Mutating a minibinder against a META domain-containing protein

The target is a META domain-containing protein from Leucobacter allii.

Target sequence: MGNVQEDIVGTWRSEEPGAPELTFAEDGAVSGTDGCNRIVSRYTVAEDRAVIEAFATTKMACQGVDTWLGAASEAVPDGTELQILNSGGDAIGVLERVE

Starting binder sequence: QLLKRIYLMKDEDGTPVLVLALTDDPDKVDPDRPTEDPNDQYLVVKANNPDATLTESDIRIGLETFSEIFGVPLEELEKLYEELKDSGIEIDN

Co-folded model of the target and the binder:
Amino acid sequence: MGNVQEDIVGTWRSEEPGAPELTFAEDGAVSGTDGCNRIVSRYTVAEDRAVIEAFATTKMACQGVDTWLGAASEAVPDGTELQILNSGGDAIGVLERVE
Amino acid sequence: QLLKRIYLMKDEDGTPVLVLALTDDPDKVDPDRPTEDPNDQYLVVKANNPDATLTESDIRIGLETFSEIFGVPLEELEKLYEELKDSGIEIDN
Repeated sequence: MGNVQEDIVGTWRSEEPGAPELTFAEDGAVSGTDGCNRIVSRYTVAEDRAVIEAFATTKMACQGVDTWLGAASEAVPDGTELQILNSGGDAIGVLERVE
Repeated sequence: QLLKRIYLMKDEDGTPVLVLALTDDPDKVDPDRPTEDPNDQYLVVKANNPDATLTESDIRIGLETFSEIFGVPLEELEKLYEELKDSGIEIDN
């Protein structure tokens, strides 16, 4: 698979509490949840990853939910896994392809 | 639910944030701390990093998302945002 755009499109989720999820659309839209809050954004494709633009999200706390996905800045697809990085380039979590 | 105020601020890292709030009490809005009171909910539009700026497109996504979640007509949000811009507000915390 040589095209990040084709690789990234789809829905990616974690089974952890709150089931954090991102859906990347072909038109450049991103939507999902950090397990507690809705996330709405757009993305652009760079060399091997998607760069998540400024995003809109609510800021609610949910007991037992680690809302780490709210710090997402870049997403690197690798097969059935999506590595999520923050703005500092640190790996903060992994989502699994759902579709 | 009704939009009470729009804030332009920066988070602890200096990253620009637009805050759309159901409260007009600035002490109840903290882009770095989640709220537990549903009457004080807010939506943030957060730039990618401290060196990024919020574009009109980014802000529109926030206004549209707020409208969808809280049921406020988008036209009202756009008017309030334009009034904020006309007042010369800078992004500062």

All structures and effects on binding described here are computed rather than measured, and they may be mistaken.

1. The first mutation is I61→E, in helix 1 of the binder, where the isoleucine rests against target V40 and R42. The variant ranks about the same as the starting design, which remains the reference for comparison. E61 keeps the contact with R42 but leaves V40. A negative charge near the arginine may compensate for the lost hydrophobic packing, although no salt bridge appears.

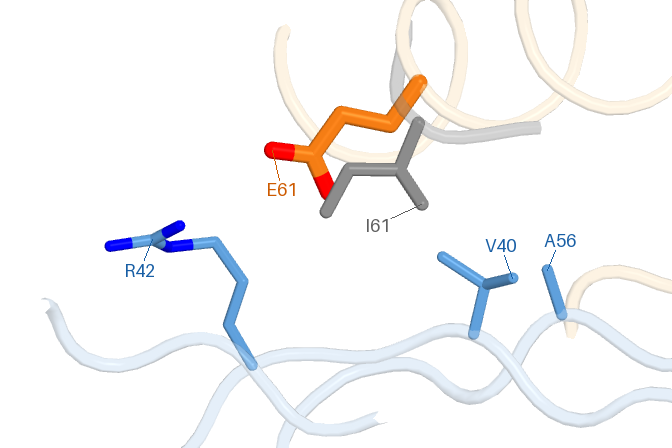
The I61→E site with target V40, R42 and A56, showing the old side chain in gray, the new one in orange and target residues in blue. In every panel, a dashed line is a polar contact in that particular model; the text goes by what most predictions agree on, which may be fewer bonds.

2. Binder loop residue E36, which only grazes target A61, loses its charge in E36→Q. Predicted affinity is essentially unchanged, and the mutation is not kept. Q36 is just as marginal to the interface, which suggests that the charge here matters little.

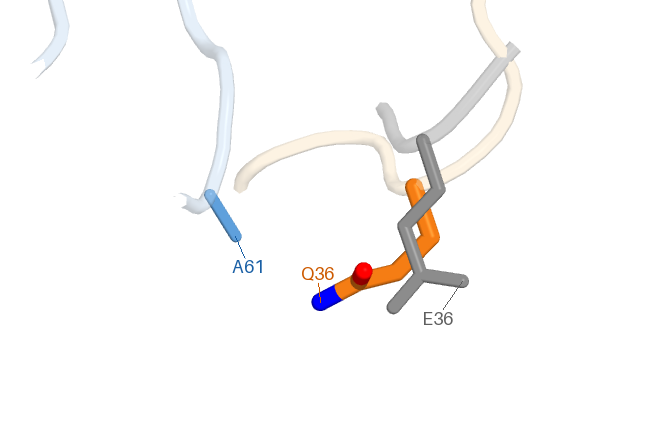
The E36→Q site beside target A61.

3. This trial combines P34→E and I61→H. The binder's loop proline lies against target M60 and A61, and its isoleucine against target V40 and R42. The pair ranks worse than the reference and is dropped. E34 keeps the proline's contacts and adds target K59, while H61 touches target V40 and S41 and hydrogen-bonds to the V40 backbone. However, two backbone hydrogen bonds disappear, from binder Y42 to target K59 and from binder K46 to target F55. Weaker pairing of the main chains may outweigh the local gains, but neither mutation can be singled out.

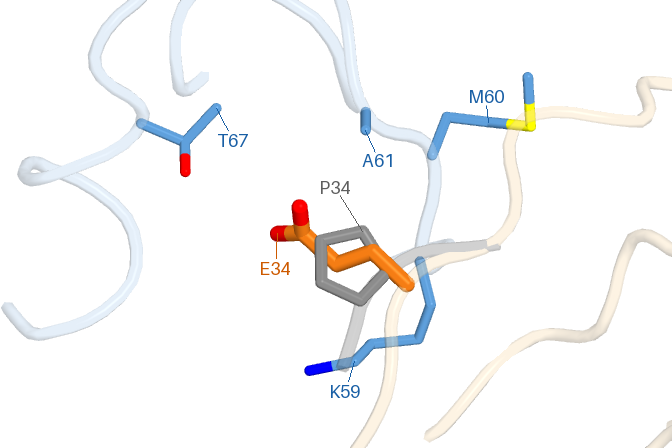
The P34→E site with target K59, M60, A61 and T67.

4. G62→W puts the largest side chain in place of a helix 1 glycine that just reaches target A56. Predicted affinity decreases sharply, so the glycine stays. The variant cannot be placed reliably on the target, leaving no new contacts to interpret. A plausible explanation is that the helix lies too close to its neighbors here to admit an indole ring.

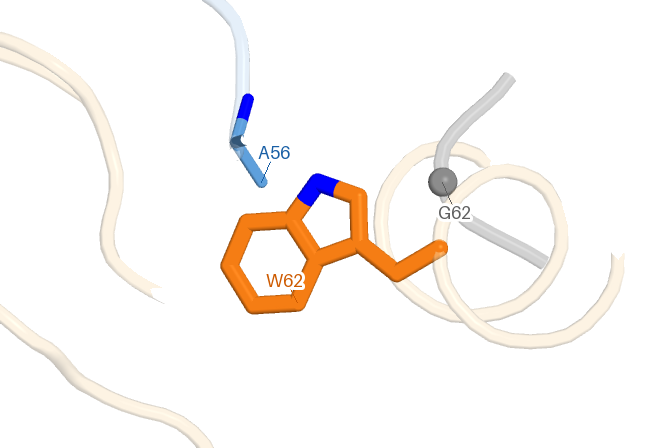
The G62→W site and target A56.

5. In N49→S, a binder loop asparagine that brushes target S87 becomes a smaller polar residue. The variant is neither superior nor inferior by the score, and the reference stands. S49 has no persistent contact with the target, so the original light touch probably contributes little.

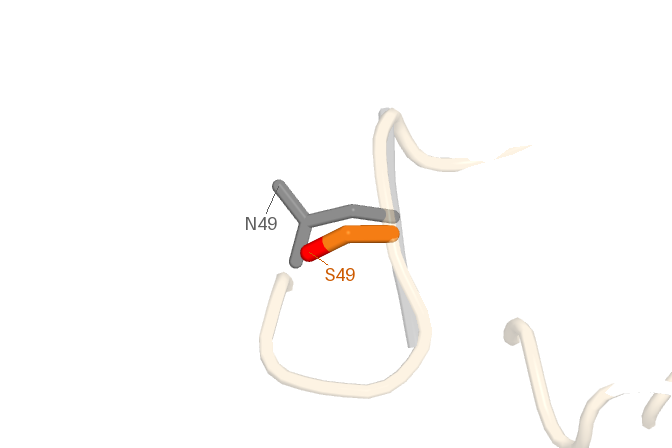
The N49→S site, with the old binder laid onto the new pose and no target residue near enough to draw.

6. Y42→M alters strand 3 of the binder, where the tyrosine both leans on target K59 and shares a backbone hydrogen bond with it. The variant is a better predicted binder and becomes the reference. M42 preserves both interactions. Elsewhere, binder V45 gains contact with target A56, while binder Q41, V44 and T65 lose packing against target M60, T57 and A56, respectively. Flexible methionine may fit along the lysine's hydrocarbon stem more easily than a rigid ring does, though the contacts alone do not clearly explain the gain.

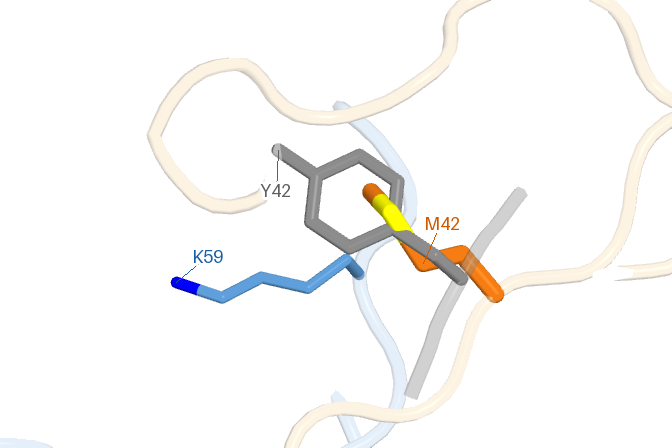
The Y42→M site next to target K59.

7. I61→E is now made in the M42 background, where binder I61 packs only against target R42. Predicted affinity again holds about level, and the mutation is set aside. E61 still meets R42, and binder D58 is no longer close to the like charge of target E53. That glutamate can stand in for isoleucine in both backgrounds suggests that the isoleucine gains little from being hydrophobic here.

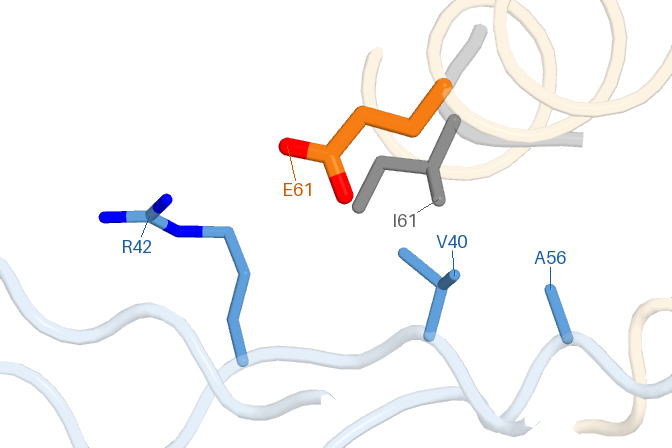
The I61→E site with target V40, R42 and A56.

8. S57→D places an acid in binder helix 1, at a serine that makes glancing contact with target R42. The design ranks level with the reference, so serine is retained. Aspartate could in principle pair with the arginine, but D57 finds no steady partner. Opposite charges in the same neighborhood do not necessarily form a salt bridge.

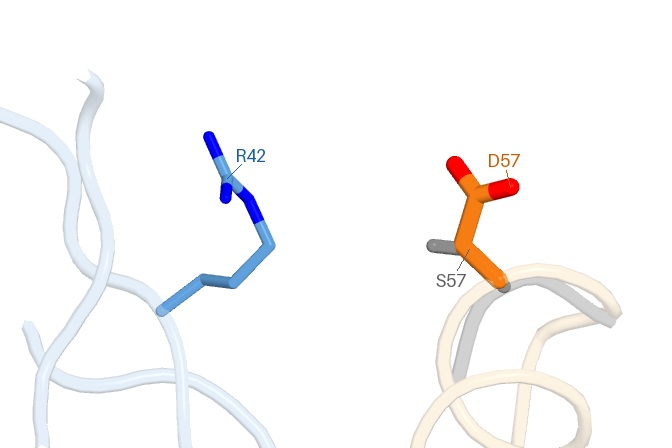
The S57→D site and target R42.

9. K46→F and N48→L make two binder positions hydrophobic. K46, in strand 3, pairs through its backbone with target F55, and loop residue N48 hydrogen-bonds to the backbone of target I52. The double mutant is inferior by the score and is not carried forward. F46 keeps the backbone bond and adds packing against target F55 and T57, whereas L48 gives up its predecessor's hydrogen bond and lies against target E53. Trading a polar bond for a nonpolar group beside a charge may cost more than the ring supplies, although the two effects are not separated.

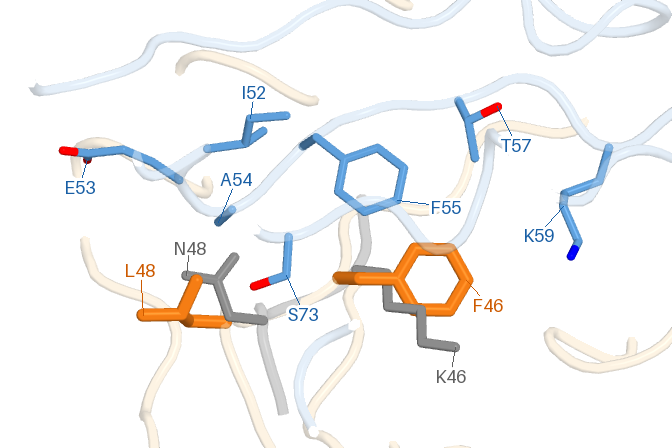
The N48→L and K46→F sites with target I52, E53, A54, F55, T57, K59 and S73.

10. E36→V is paired with L43→H. In the reference, binder E36 rests on target A61, and L43 in strand 3 covers target A56 and T57. Together the mutations are predicted to destabilize the complex greatly, and both are discarded. V36 only skims target M60 and A61. H43 keeps the leucine's partners and adds a hydrogen bond to the T57 backbone; other contacts form nearby, but binder V45 loses target A56. The contacts do not account for so large a drop. One possibility is that burying a polar imidazole costs more than its hydrogen bond repays.

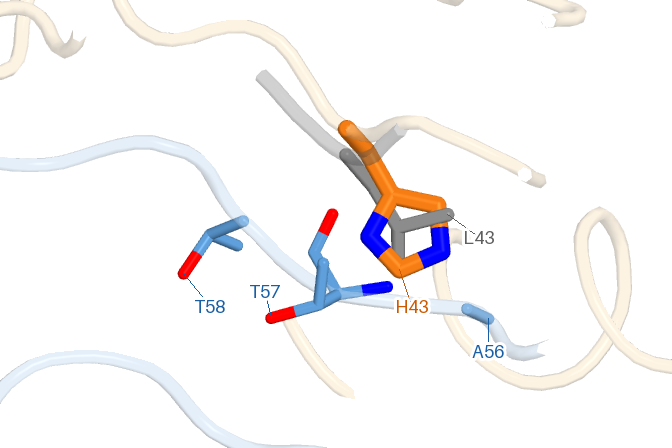
The L43→H site with target A56, T57 and T58.

11. L43→E replaces the same leucine over target A56 and T57, while L54→M changes a binder loop residue at the fringe of target A54. The result is a far poorer predicted binder, and the reference is unchanged. E43 makes only faint contact with target A56, T57 and T58, M54 has no lasting contact, and binder P34 leaves target M60. A carboxylate is costly to strip of water, so position 43 is the likelier cause, though M54 may contribute.

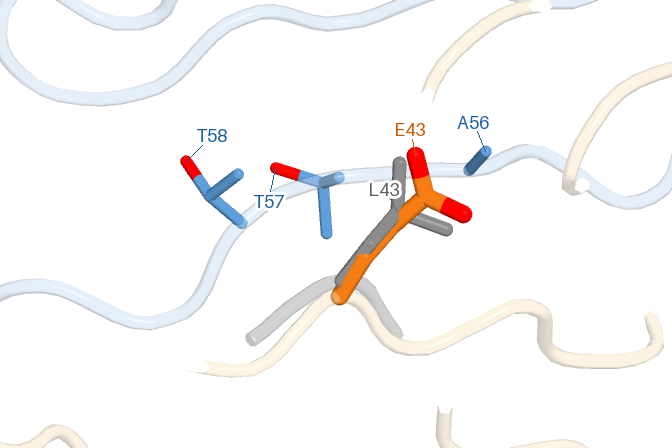
The L43→E site with target A56, T57 and T58.

12. D37→F and L43→Y introduce two aromatic rings. Binder D37 sits in a loop without a regular target partner, and L43 lies on target A56 and T57. The variant ranks far worse and is rejected. No dependable bound arrangement emerges, so any reason is tentative, but tyrosine may be too bulky for the leucine's space. Every replacement of L43 accompanies a large predicted loss, although each comes with a second mutation.

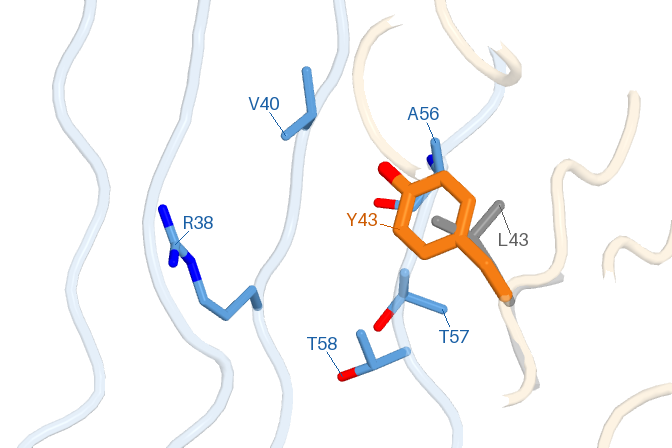
The L43→Y site with target R38, V40, A56, T57 and T58.

13. I61→L exchanges the helix 1 isoleucine, which contacts target R42, for its isomer. Predicted affinity increases, and L61 joins M42 in the reference. The leucine packs against target V40, S41 and A56 in place of R42, bridging two strands of the target. Since the isomers are equal in size and similarly hydrophobic, shape is the probable reason: branching farther from the backbone may bring the methyl groups onto this largely nonpolar patch. Leucine also generally suits a helix better.

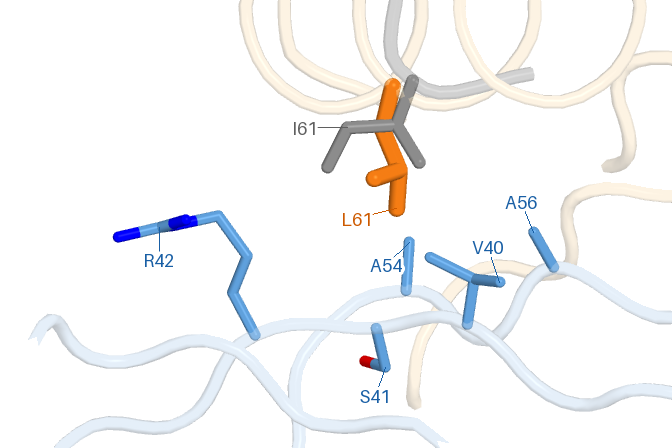
The I61→L site with target V40, S41, R42, A54 and A56.

14. E36→D shortens the binder loop residue that lightly touches target A61. Alongside it, D58→N neutralizes a helix 1 aspartate that sits on target A54, close to the negative charge of target E53. The pair is superior by the score, and both mutations enter the reference. D36 remains peripheral, and N58 only grazes E53 and A54. Binder P34 gains packing with target K59 and binder T65 with target A56, while hydrogen bonds are lost from binder K46 to target F55 and from binder N48 to target I52 and S73. Relief of charge repulsion is a reasonable explanation, but neither mutation is tested alone.

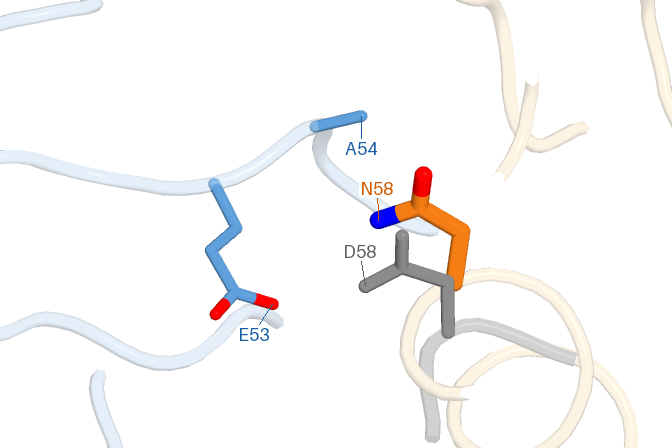
The D58→N site beside target E53 and A54.

15. V44→A and F70→I shrink two hydrophobic side chains of the binder. V44, in strand 3, pairs with the backbone of target T57 and touches target K59; F70, in helix 1, rests on target T58. Predicted affinity decreases steeply, and neither mutation is kept. A44 retains the valine's interactions, but I70 has no steady hold on the target. Among other rearrangements, binder L43 shifts from target A56 and T57 to T58. The larger side chains may be needed to support the strand and helix in their binding arrangement.

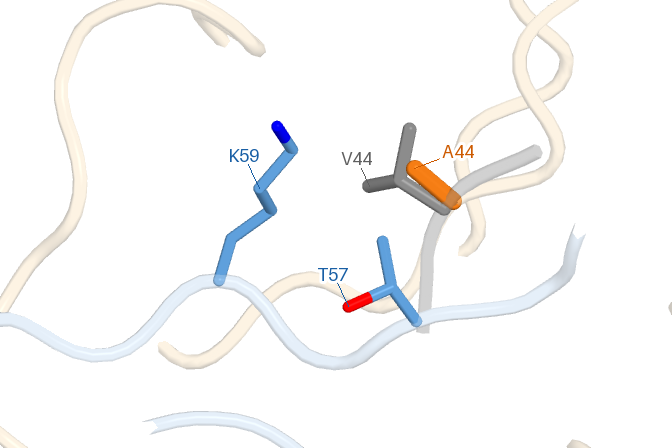
The V44→A site with target T57 and K59.

16. V19→I adds a methylene group in binder strand 2, at a position with no sustained target contact. The mutation is predicted to destabilize the complex, so valine remains. I19 makes no steady contact either, and the interface offers no explanation. The extra bulk may disturb packing within the binder itself.

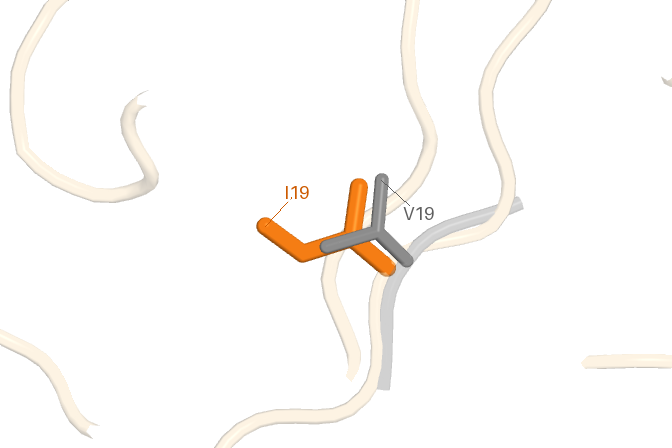
The V19→I site, with no target residue near enough to draw.

17. K46→L in strand 3 is combined with E68→K in helix 1. In the reference, binder K46 only brushes target A54 and F55, and binder E68 has no stable partner, although it forms a salt bridge with target R38 in the starting design. The variant is far inferior by the score and is not adopted. L46 regains the backbone bond to F55 and K68 makes no steady contact, while binder P34 loses target K59 and binder L61 loses target A56. The lost packing, or a positive charge in the vicinity of R38, could contribute, but the cause remains unresolved.

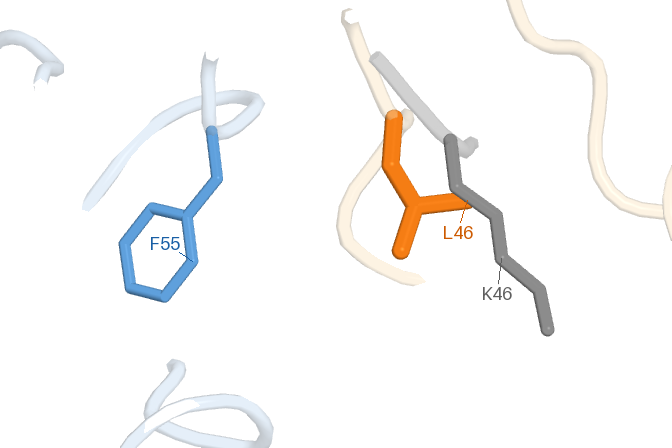
The K46→L site beside target F55.

The best design overall is the reference established in trial 14. It carries E36→D, Y42→M, D58→N and I61→L, ranks far better than the starting design, and has a confidently predicted interface.

Final binder sequence: QLLKRIYLMKDEDGTPVLVLALTDDPDKVDPDRPTDDPNDQMLVVKANNPDATLTESNIRLGLETFSEIFGVPLEELEKLYEELKDSGIEIDN

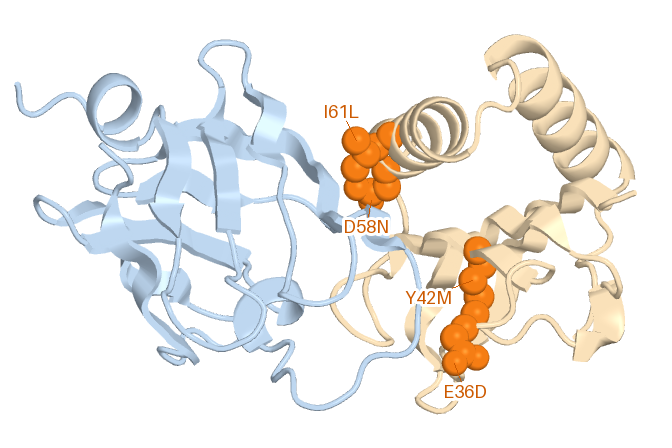
The whole final complex, with the target in pale blue, the binder in pale orange and the side chains that differ from the start as orange spheres.

For this target, the predictions favor a binder that pairs its backbone with the stretch from target T57 to A61. Binder V44 bonds to target T57, M42 to target K59, and T35 to target K59 and A61. Nonpolar side chains accompany this pairing: binder P34, M42 and V44 lie against target K59, and binder L43 and V45 against target A56. Methionine is preferred to tyrosine at position 42, and leucine appears the safest choice at 43.

Binder helix 1 supplies the other main surface, with L61 and T65 on target V40 and A56, I69 on target R38 and T58, and F70 on target T58. At the margins, binder S57 hydrogen-bonds to target E53 and binder N48 touches target S87. The predictions favor leucine at binder position 61, glycine over tryptophan at 62 and, less certainly, a neutral residue at 58 near target E53. They disfavor enlarging binder V19 to isoleucine. On the evidence of paired mutations, they also argue against polar, charged or aromatic replacements at 43, shrinking 44 and 70 together, and combining a hydrophobic residue at 46 with leucine at 48 or lysine at 68.